# Designing a minibinder against CCR4-NOT subunit 9

The target was CCR4-NOT transcription complex subunit 9 from Cuscuta epithymum.

Target sequence: MGEGLEGKLIVHFLLKSEFFPMCLRCMELGDELTQTVSAWVILKIVMEDEGLKYCTAYGARFFQLVRVLAQAVDRLPERQPCLRLLRLLIRCYLRLCEAPRAMYAFKNSIPARMTQEKFINFLRDDPQCARMLQQLFLNVTTH

Starting minibinder: MRRSRLLRRIERLDRAAAARAGDDGDEDDDDRDQRIFNALAMGLLMVEEGDDDLDDEAVIAYLRQIRDPEMRRAAILLYQQFVRDFFPDR

A model of the two together, with the target as the first chain:
Amino acid sequence: MGEGLEGKLIVHFLLKSEFFPMCLRCMELGDELTQTVSAWVILKIVMEDEGLKYCTAYGARFFQLVRVLAQAVDRLPERQPCLRLLRLLIRCYLRLCEAPRAMYAFKNSIPARMTQEKFINFLRDDPQCARMLQQLFLNVTTH
Amino acid sequence: MRRSRLLRRIERLDRAAAARAGDDGDEDDDDRDQRIFNALAMGLLMVEEGDDDLDDEAVIAYLRQIRDPEMRRAAILLYQQFVRDFFPDR
């Protein structure tokens, strides 16, 4: 039984509870540890098609998610950002780009610091994540 | 410091949940969700700091306190996926 069935069961559980709203509050208000756990849960939700639909189908929920993600990026320390959190945020944005209507709504909401060369340099030892960030920029600039 | 704060938060949650459960033992949805979040936080601390008092068995035992068997199973699966994502070689 593949990872896809397990992921669907996990997301179904998360969406039945108030776990997603709790994660948004924790990412907005919490410290770096709390933000990282929250971002990981959010990523697991959006990686499944049902979770992505849940996050993007209702405008207020979607805009809250986008705002909280942007705030988390803006709160990253300039000199030594938490790379685990940064990688999770990049993956969340990249997955959201796969929802066509969501791309239209958030392409101008991606924080400008994500395009800065020093951010790309933080990922120099993680070429897969650096490519994801590059793909995010291509997605945003070609629409 | 982050570990000490998390452990105190877990202890307060456990005392509050026991008080709310009272004689009937009903599990509050918010307390359960906080327990699951705390378990993921413990997992992340194991990745970042290593901890003689925290390991997978301790976190899973903490999650086994969830009363609803469907929610308990899902919470353990979620934690195991978290560990796989942060400890791919374990």

All structures and binding outcomes here were predicted by computer, and none was measured.

## The rim near target L33 and F13

The first variant, R2Y in the binder's N-terminal loop, was predicted to be neutral against the starting design. The arginine had rested against target L33, and the tyrosine kept that contact while also reaching target D31. The broader contact brought no evident gain, so the starting design remained the running best.

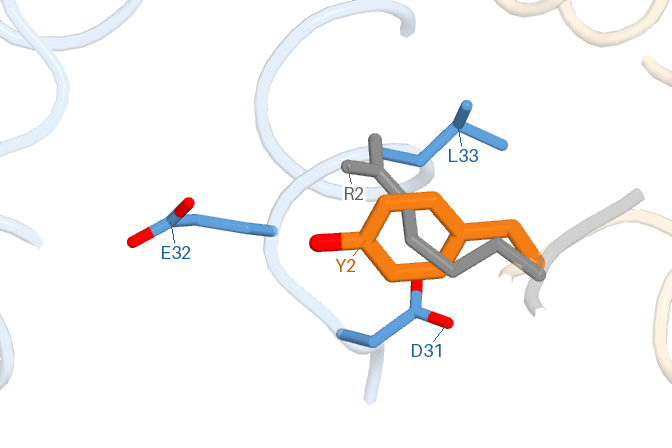
R2Y beside target D31, E32 and L33, with the old side chain gray, the new one orange and target residues blue. Throughout, dashed lines are the polar contacts of just the one model drawn; the description keeps to bonds found in a majority of the models.

A74I, in the binder's helix 4, was also predicted to be neutral and was not kept. Alanine had touched target F13, whereas isoleucine spread across target L9, I10 and F13. This greasy patch apparently had room for a larger side chain without needing one.

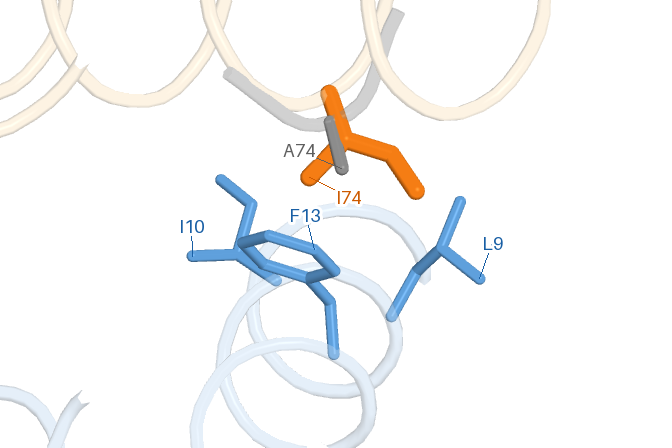
A74I with target L9, I10 and F13.

E70G+Q80R, both in helix 4, was predicted to be beneficial and became the running best. Neither original residue had a lasting contact with the target, nor did R80, and G70 only grazed target F13. Nearby, binder R73 gained a contact with target L9, while binder L78 lost target L14. Removing the glutamate may have let the helix settle differently, but the contacts did not explain the gain, and neither mutation could be credited alone.

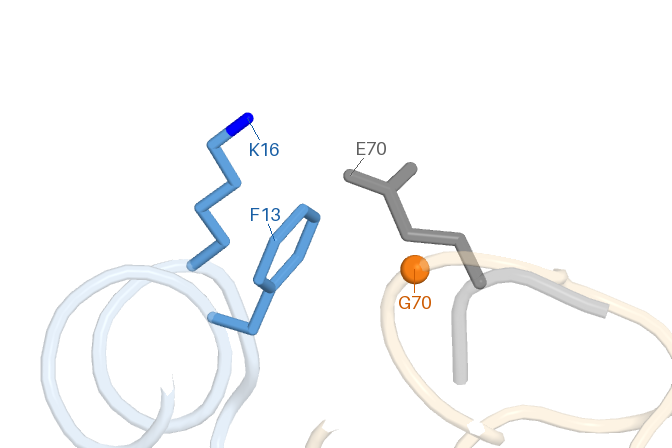
E70G near target F13 and K16.

The prediction for D33E, in helix 2, was neutral. Aspartate had lain against target F19 and M22, and the longer glutamate made no persistent contact. An acid is a poor match for such nonpolar partners, which may be why losing them cost little. The running best stayed unchanged.

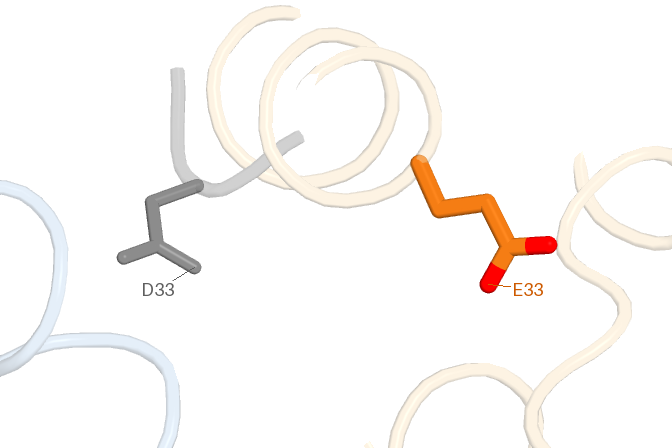
D33E, with the old binder overlaid on the new pose and no target residue near enough to draw.

A74P was predicted to be deleterious and was dropped. Proline touched target F13 just as alanine had, though binder R73 lost target L9. Since this position had tolerated isoleucine, the likely problem was the backbone: proline lacks the amide hydrogen needed for helical hydrogen bonding and can distort a helix.

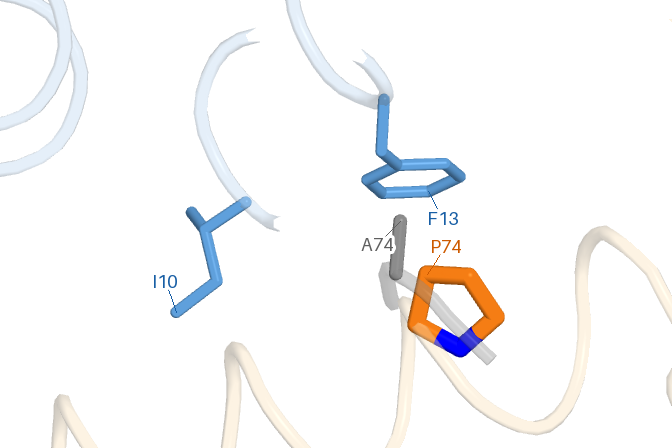
A74P with target I10 and F13.

## Around target W40 and V37

F86A, toward the end of helix 4, proved deleterious in the prediction and was discarded. The phenylalanine ring had lain against target W40 and R84, but alanine held on to neither. A large flat side chain can cover both a tryptophan ring and the stem of an arginine, and losing that cover probably caused the decline.

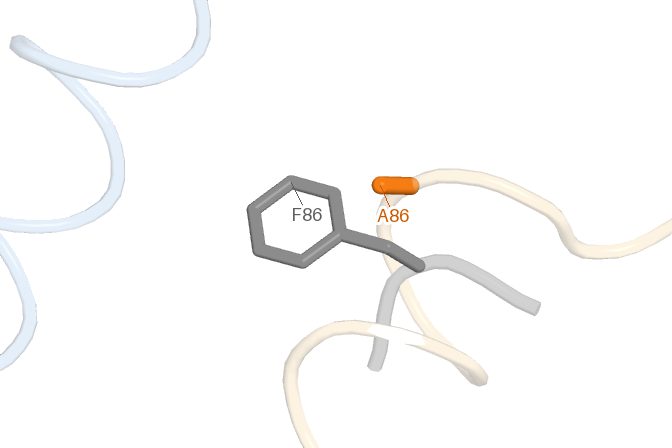
F86A, with the old binder overlaid on the new pose and no target residue within drawing range.

F37Y+F86L was likewise predicted to be deleterious and was not kept. In helix 2, binder F37 had nestled among target M22, C23, C26, T34, V37 and S38. Tyrosine occupied much the same pocket, adding hydrogen bonds to target S38 and the backbone of target T34, while binder L86 retained target W40 and R84. Burying a hydroxyl may have cost more than its bonds repaid, or leucine may have been a poor substitute for the ring. The variant could not separate these possibilities.

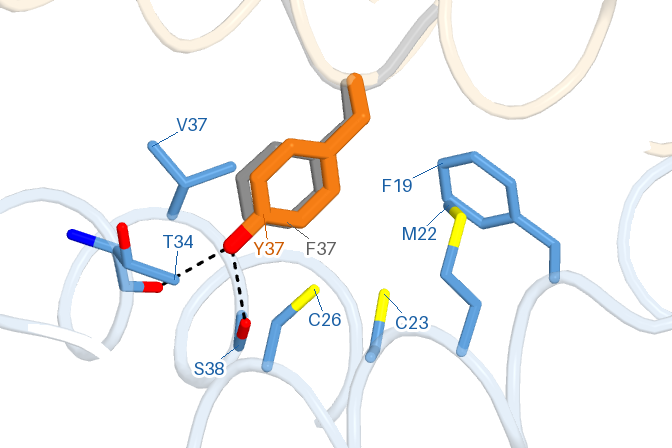
F37Y among target F19, M22, C23, C26, T34, V37 and S38.

For L44K, in helix 2, the predicted effect was deleterious, and leucine stayed. It had fitted against target L33, T36 and V37, whereas lysine left those partners for target W40. That largely nonpolar surface offered little to compensate a charge, which plausibly explained the loss.

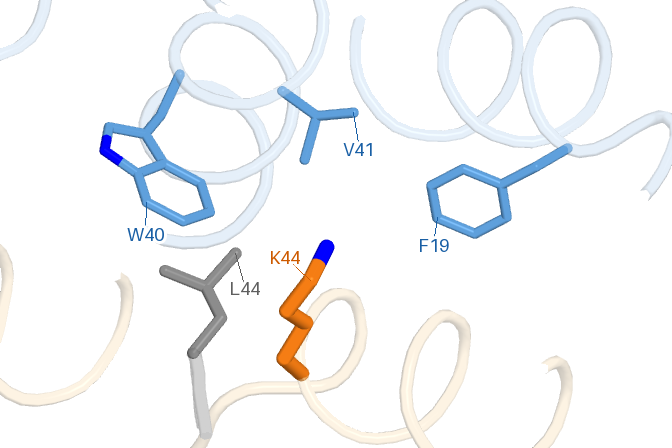
L44K near target F19, W40 and V41, with the old binder overlaid on the new pose.

Q81Y, in helix 4, was predicted to be strongly deleterious and was rejected. Glutamine had sat against target I10 and W40. Tyrosine kept target I10, touched target G7 and hydrogen-bonded to target E48, but it lost the tryptophan, and the binder adopted a different pose. The rigid ring was probably too bulky for the original arrangement.

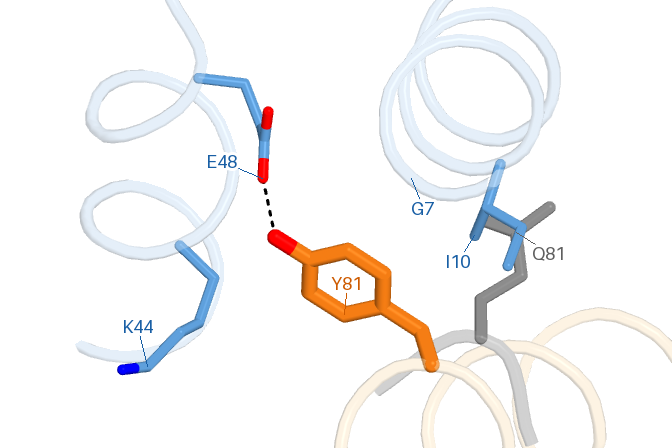
Q81Y with target G7, I10, K44 and E48, the old binder overlaid on the new pose.

## The edges of the site

D33N+L77R, spanning helices 2 and 4, came out neutral in the prediction and was not carried forward. Asparagine kept the aspartate's contacts with target F19 and M22 and added a hydrogen bond to the backbone of target S17. Arginine preserved the leucine's contacts with target E6 and I10, reached target L9 and formed a salt bridge with target E6. Polar bonds at an edge compete with water, so they may have added little, although the two mutations could also have offset each other.

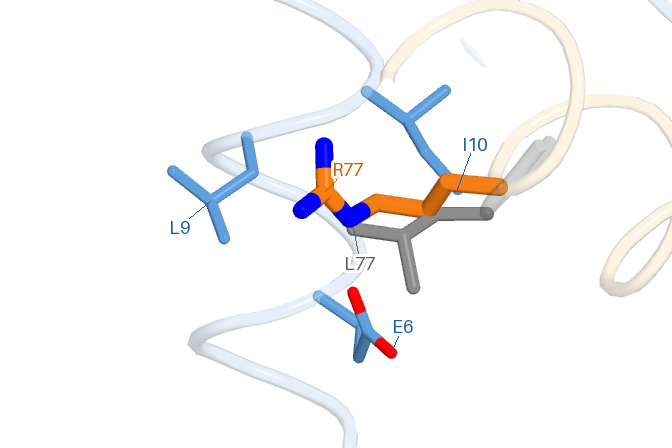
L77R with target E6, L9 and I10.

G70R was predicted to be strongly deleterious, so glycine remained. Where glycine had brushed target F13, arginine made only glancing contact with target K16 and S17. The pose shifted, and binder R73 lost target L9. Bulk at this end of helix 4, or a positive charge near the target's lysine, may have displaced the binder.

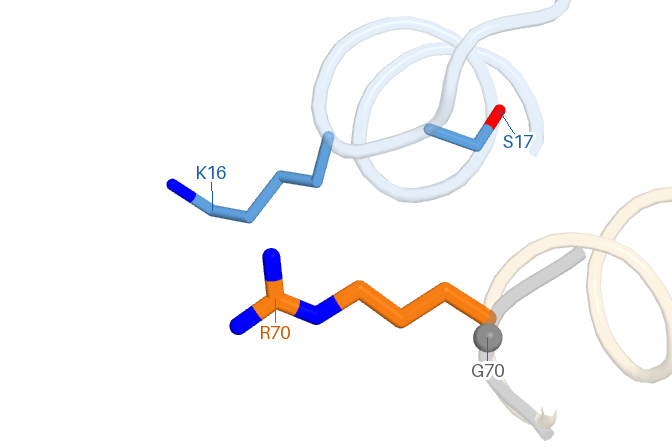
G70R near target K16 and S17, with the old binder overlaid on the new pose.

V47E, in the loop after helix 2, was neutral by prediction and was left behind. Valine had only skimmed target R84, and glutamate leaned on target L33 without forming a salt bridge. The loop was presumably exposed enough to keep the new charge in water.

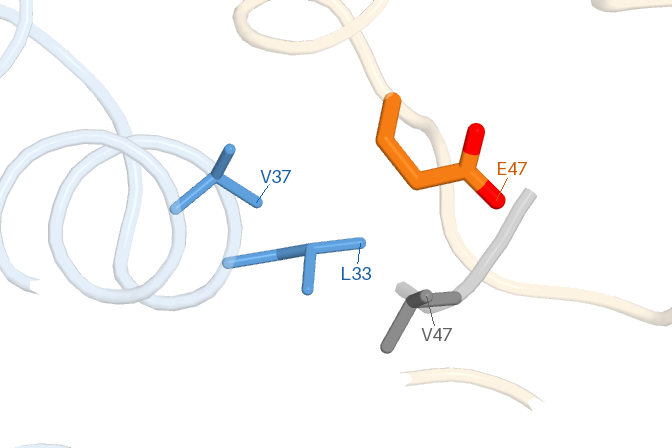
V47E near target L33 and V37, with the old binder overlaid on the new pose.

## The patch around target F13 and F19

A41V, in helix 2, was predicted to be beneficial and became the running best, joining E70G+Q80R. Alanine had made only faint contact with target L33 and V37, whereas valine sat against target L14 and F19. Binder Q34 gained a hydrogen bond to target S17, binder F37 also reached that serine, and binder N38 met target F19. The change of partners suggested that helix 2 had reseated itself, with the larger nonpolar side chain helping to anchor it on a hydrophobic patch.

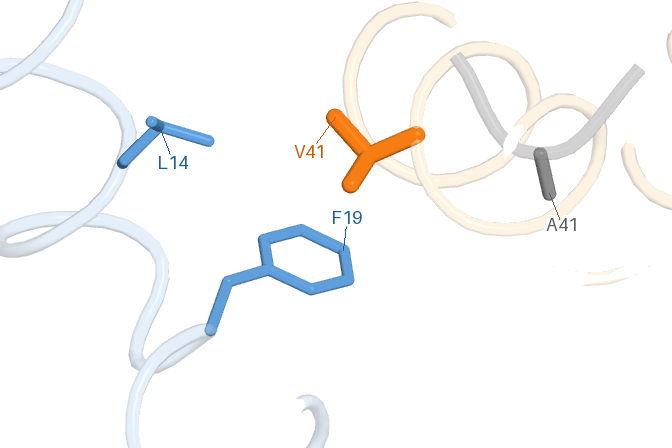
A41V with target L14 and F19, the old binder overlaid on the new pose.

M71R, in helix 4, had a predicted neutral effect and was not adopted. Like methionine, arginine lay against target F13, although it brought a positive charge close to target K16. Its long, flexible stem probably stood in for methionine well enough.

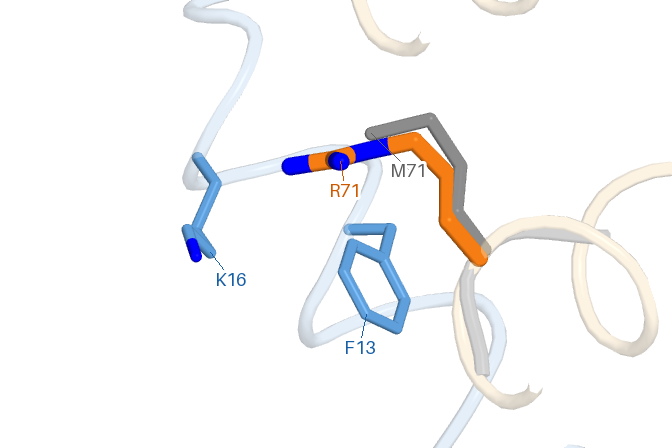
M71R with target F13 and K16.

M71I was predicted to be strongly deleterious, and methionine stayed. Isoleucine still touched target F13, and binder F37 lost target S17, a small change that did not account for so large a drop. Unlike methionine and arginine, isoleucine branches right beside the backbone, so shape may have mattered more here than hydrophobicity.

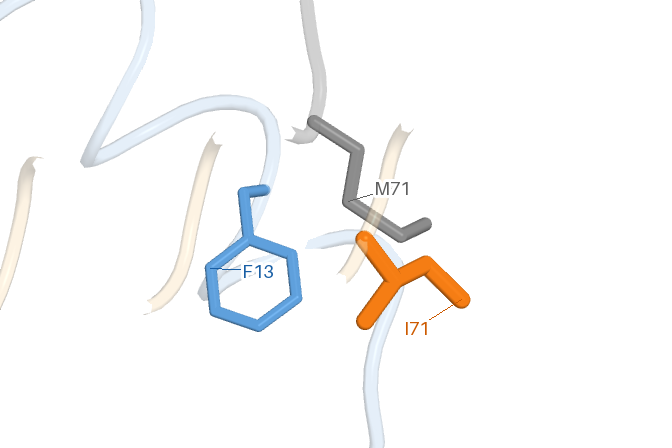
M71I against target F13.

## Along helices 4 and 2

D85E, in helix 4, was predicted to be neutral and was not retained. Aspartate had both touched target W40 and hydrogen-bonded to it, while glutamate kept only the touch. That hydrogen bond therefore appeared dispensable.

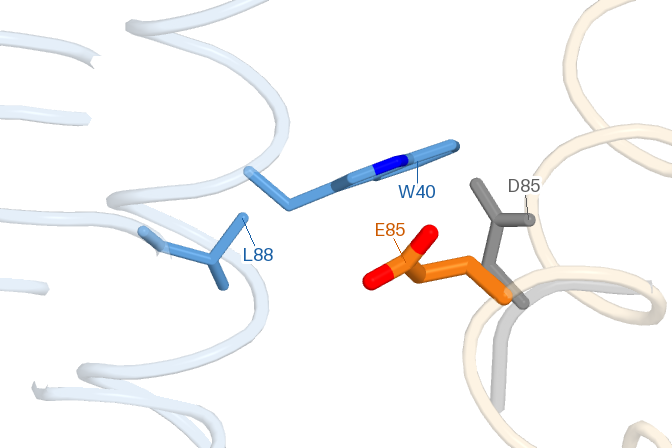
D85E with target W40 and L88.

The prediction was neutral for L77A as well, and the running best kept its leucine. That side chain had contacted target E6 and I10, but alanine reached only the glutamate. Binder A74 and L78 picked up target I10, perhaps making up for the missing bulk.

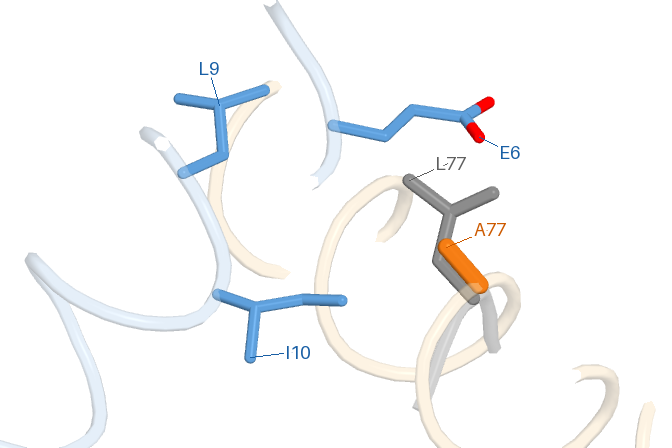
L77A near target E6, L9 and I10.

Q34Y+L45D, both in helix 2, was predicted to be strongly deleterious and was discarded. Tyrosine traded the glutamine's hydrogen bond to target S17 for contact with target M22. Binder L45 had filled the pocket of target C23, C26, V37 and S38, with a backbone hydrogen bond to target T34, but aspartate touched only target L33, and the pose shifted. The cost of burying an acid in a mostly nonpolar pocket was a likely cause, though neither mutation was tested alone.

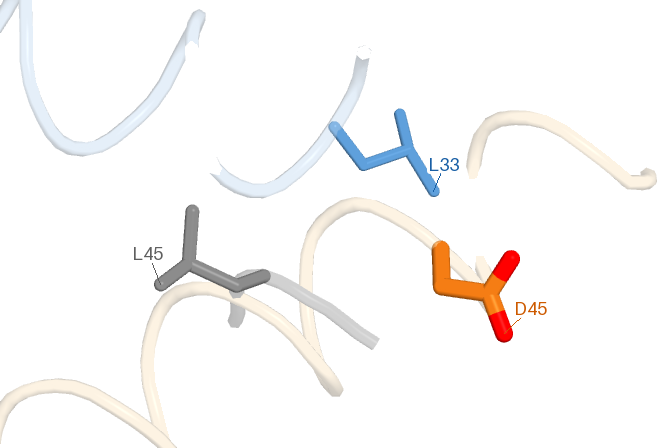
L45D beside target L33, with the old binder overlaid on the new pose.

## What this target wants from a binder

The best design overall carried A41V+E70G+Q80R. It was predicted to bind far better than the start, with a confidently modelled interface.

Final sequence: MRRSRLLRRIERLDRAAAARAGDDGDEDDDDRDQRIFNALVMGLLMVEEGDDDLDDEAVIAYLRQIRDPGMRRAAILLYRQFVRDFFPDR

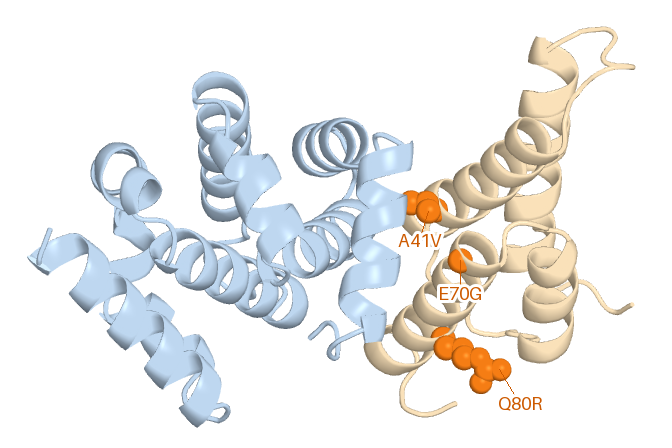
The final complex, with the target pale blue, the binder pale orange and side chains that differ from the start as orange spheres.

The predictions favored nonpolar side chains along helix 2. In the final model, binder F37, V41 and M42 surrounded target F19, with V41 also reaching target L14. Binder L45 occupied the pocket by target C23 and C26 that binder F37 had held earlier, and binder Q34 supplied a hydrogen bond to target S17.

On helix 4, the predictions favored a long, flexible side chain at position 71 against target F13, and glycine over arginine at position 70. Binder L78, Q81, F82, D85 and F86 gathered around target W40, where glutamine was preferred to tyrosine at position 81 and an aromatic ring to alanine at position 86.

Designs fared worse with proline at 74, isoleucine at 71 or lysine at 44, and with the pairs F37Y+F86L and Q34Y+L45D. Binder positions 2, 33, 47, 77 and 85 tolerated the substitutions tried, but extra contacts or polar bonds there brought no predicted gain. Overall, the predictions favored a close nonpolar fit around target F13, F19 and W40, with charges kept out of the hydrophobic pockets.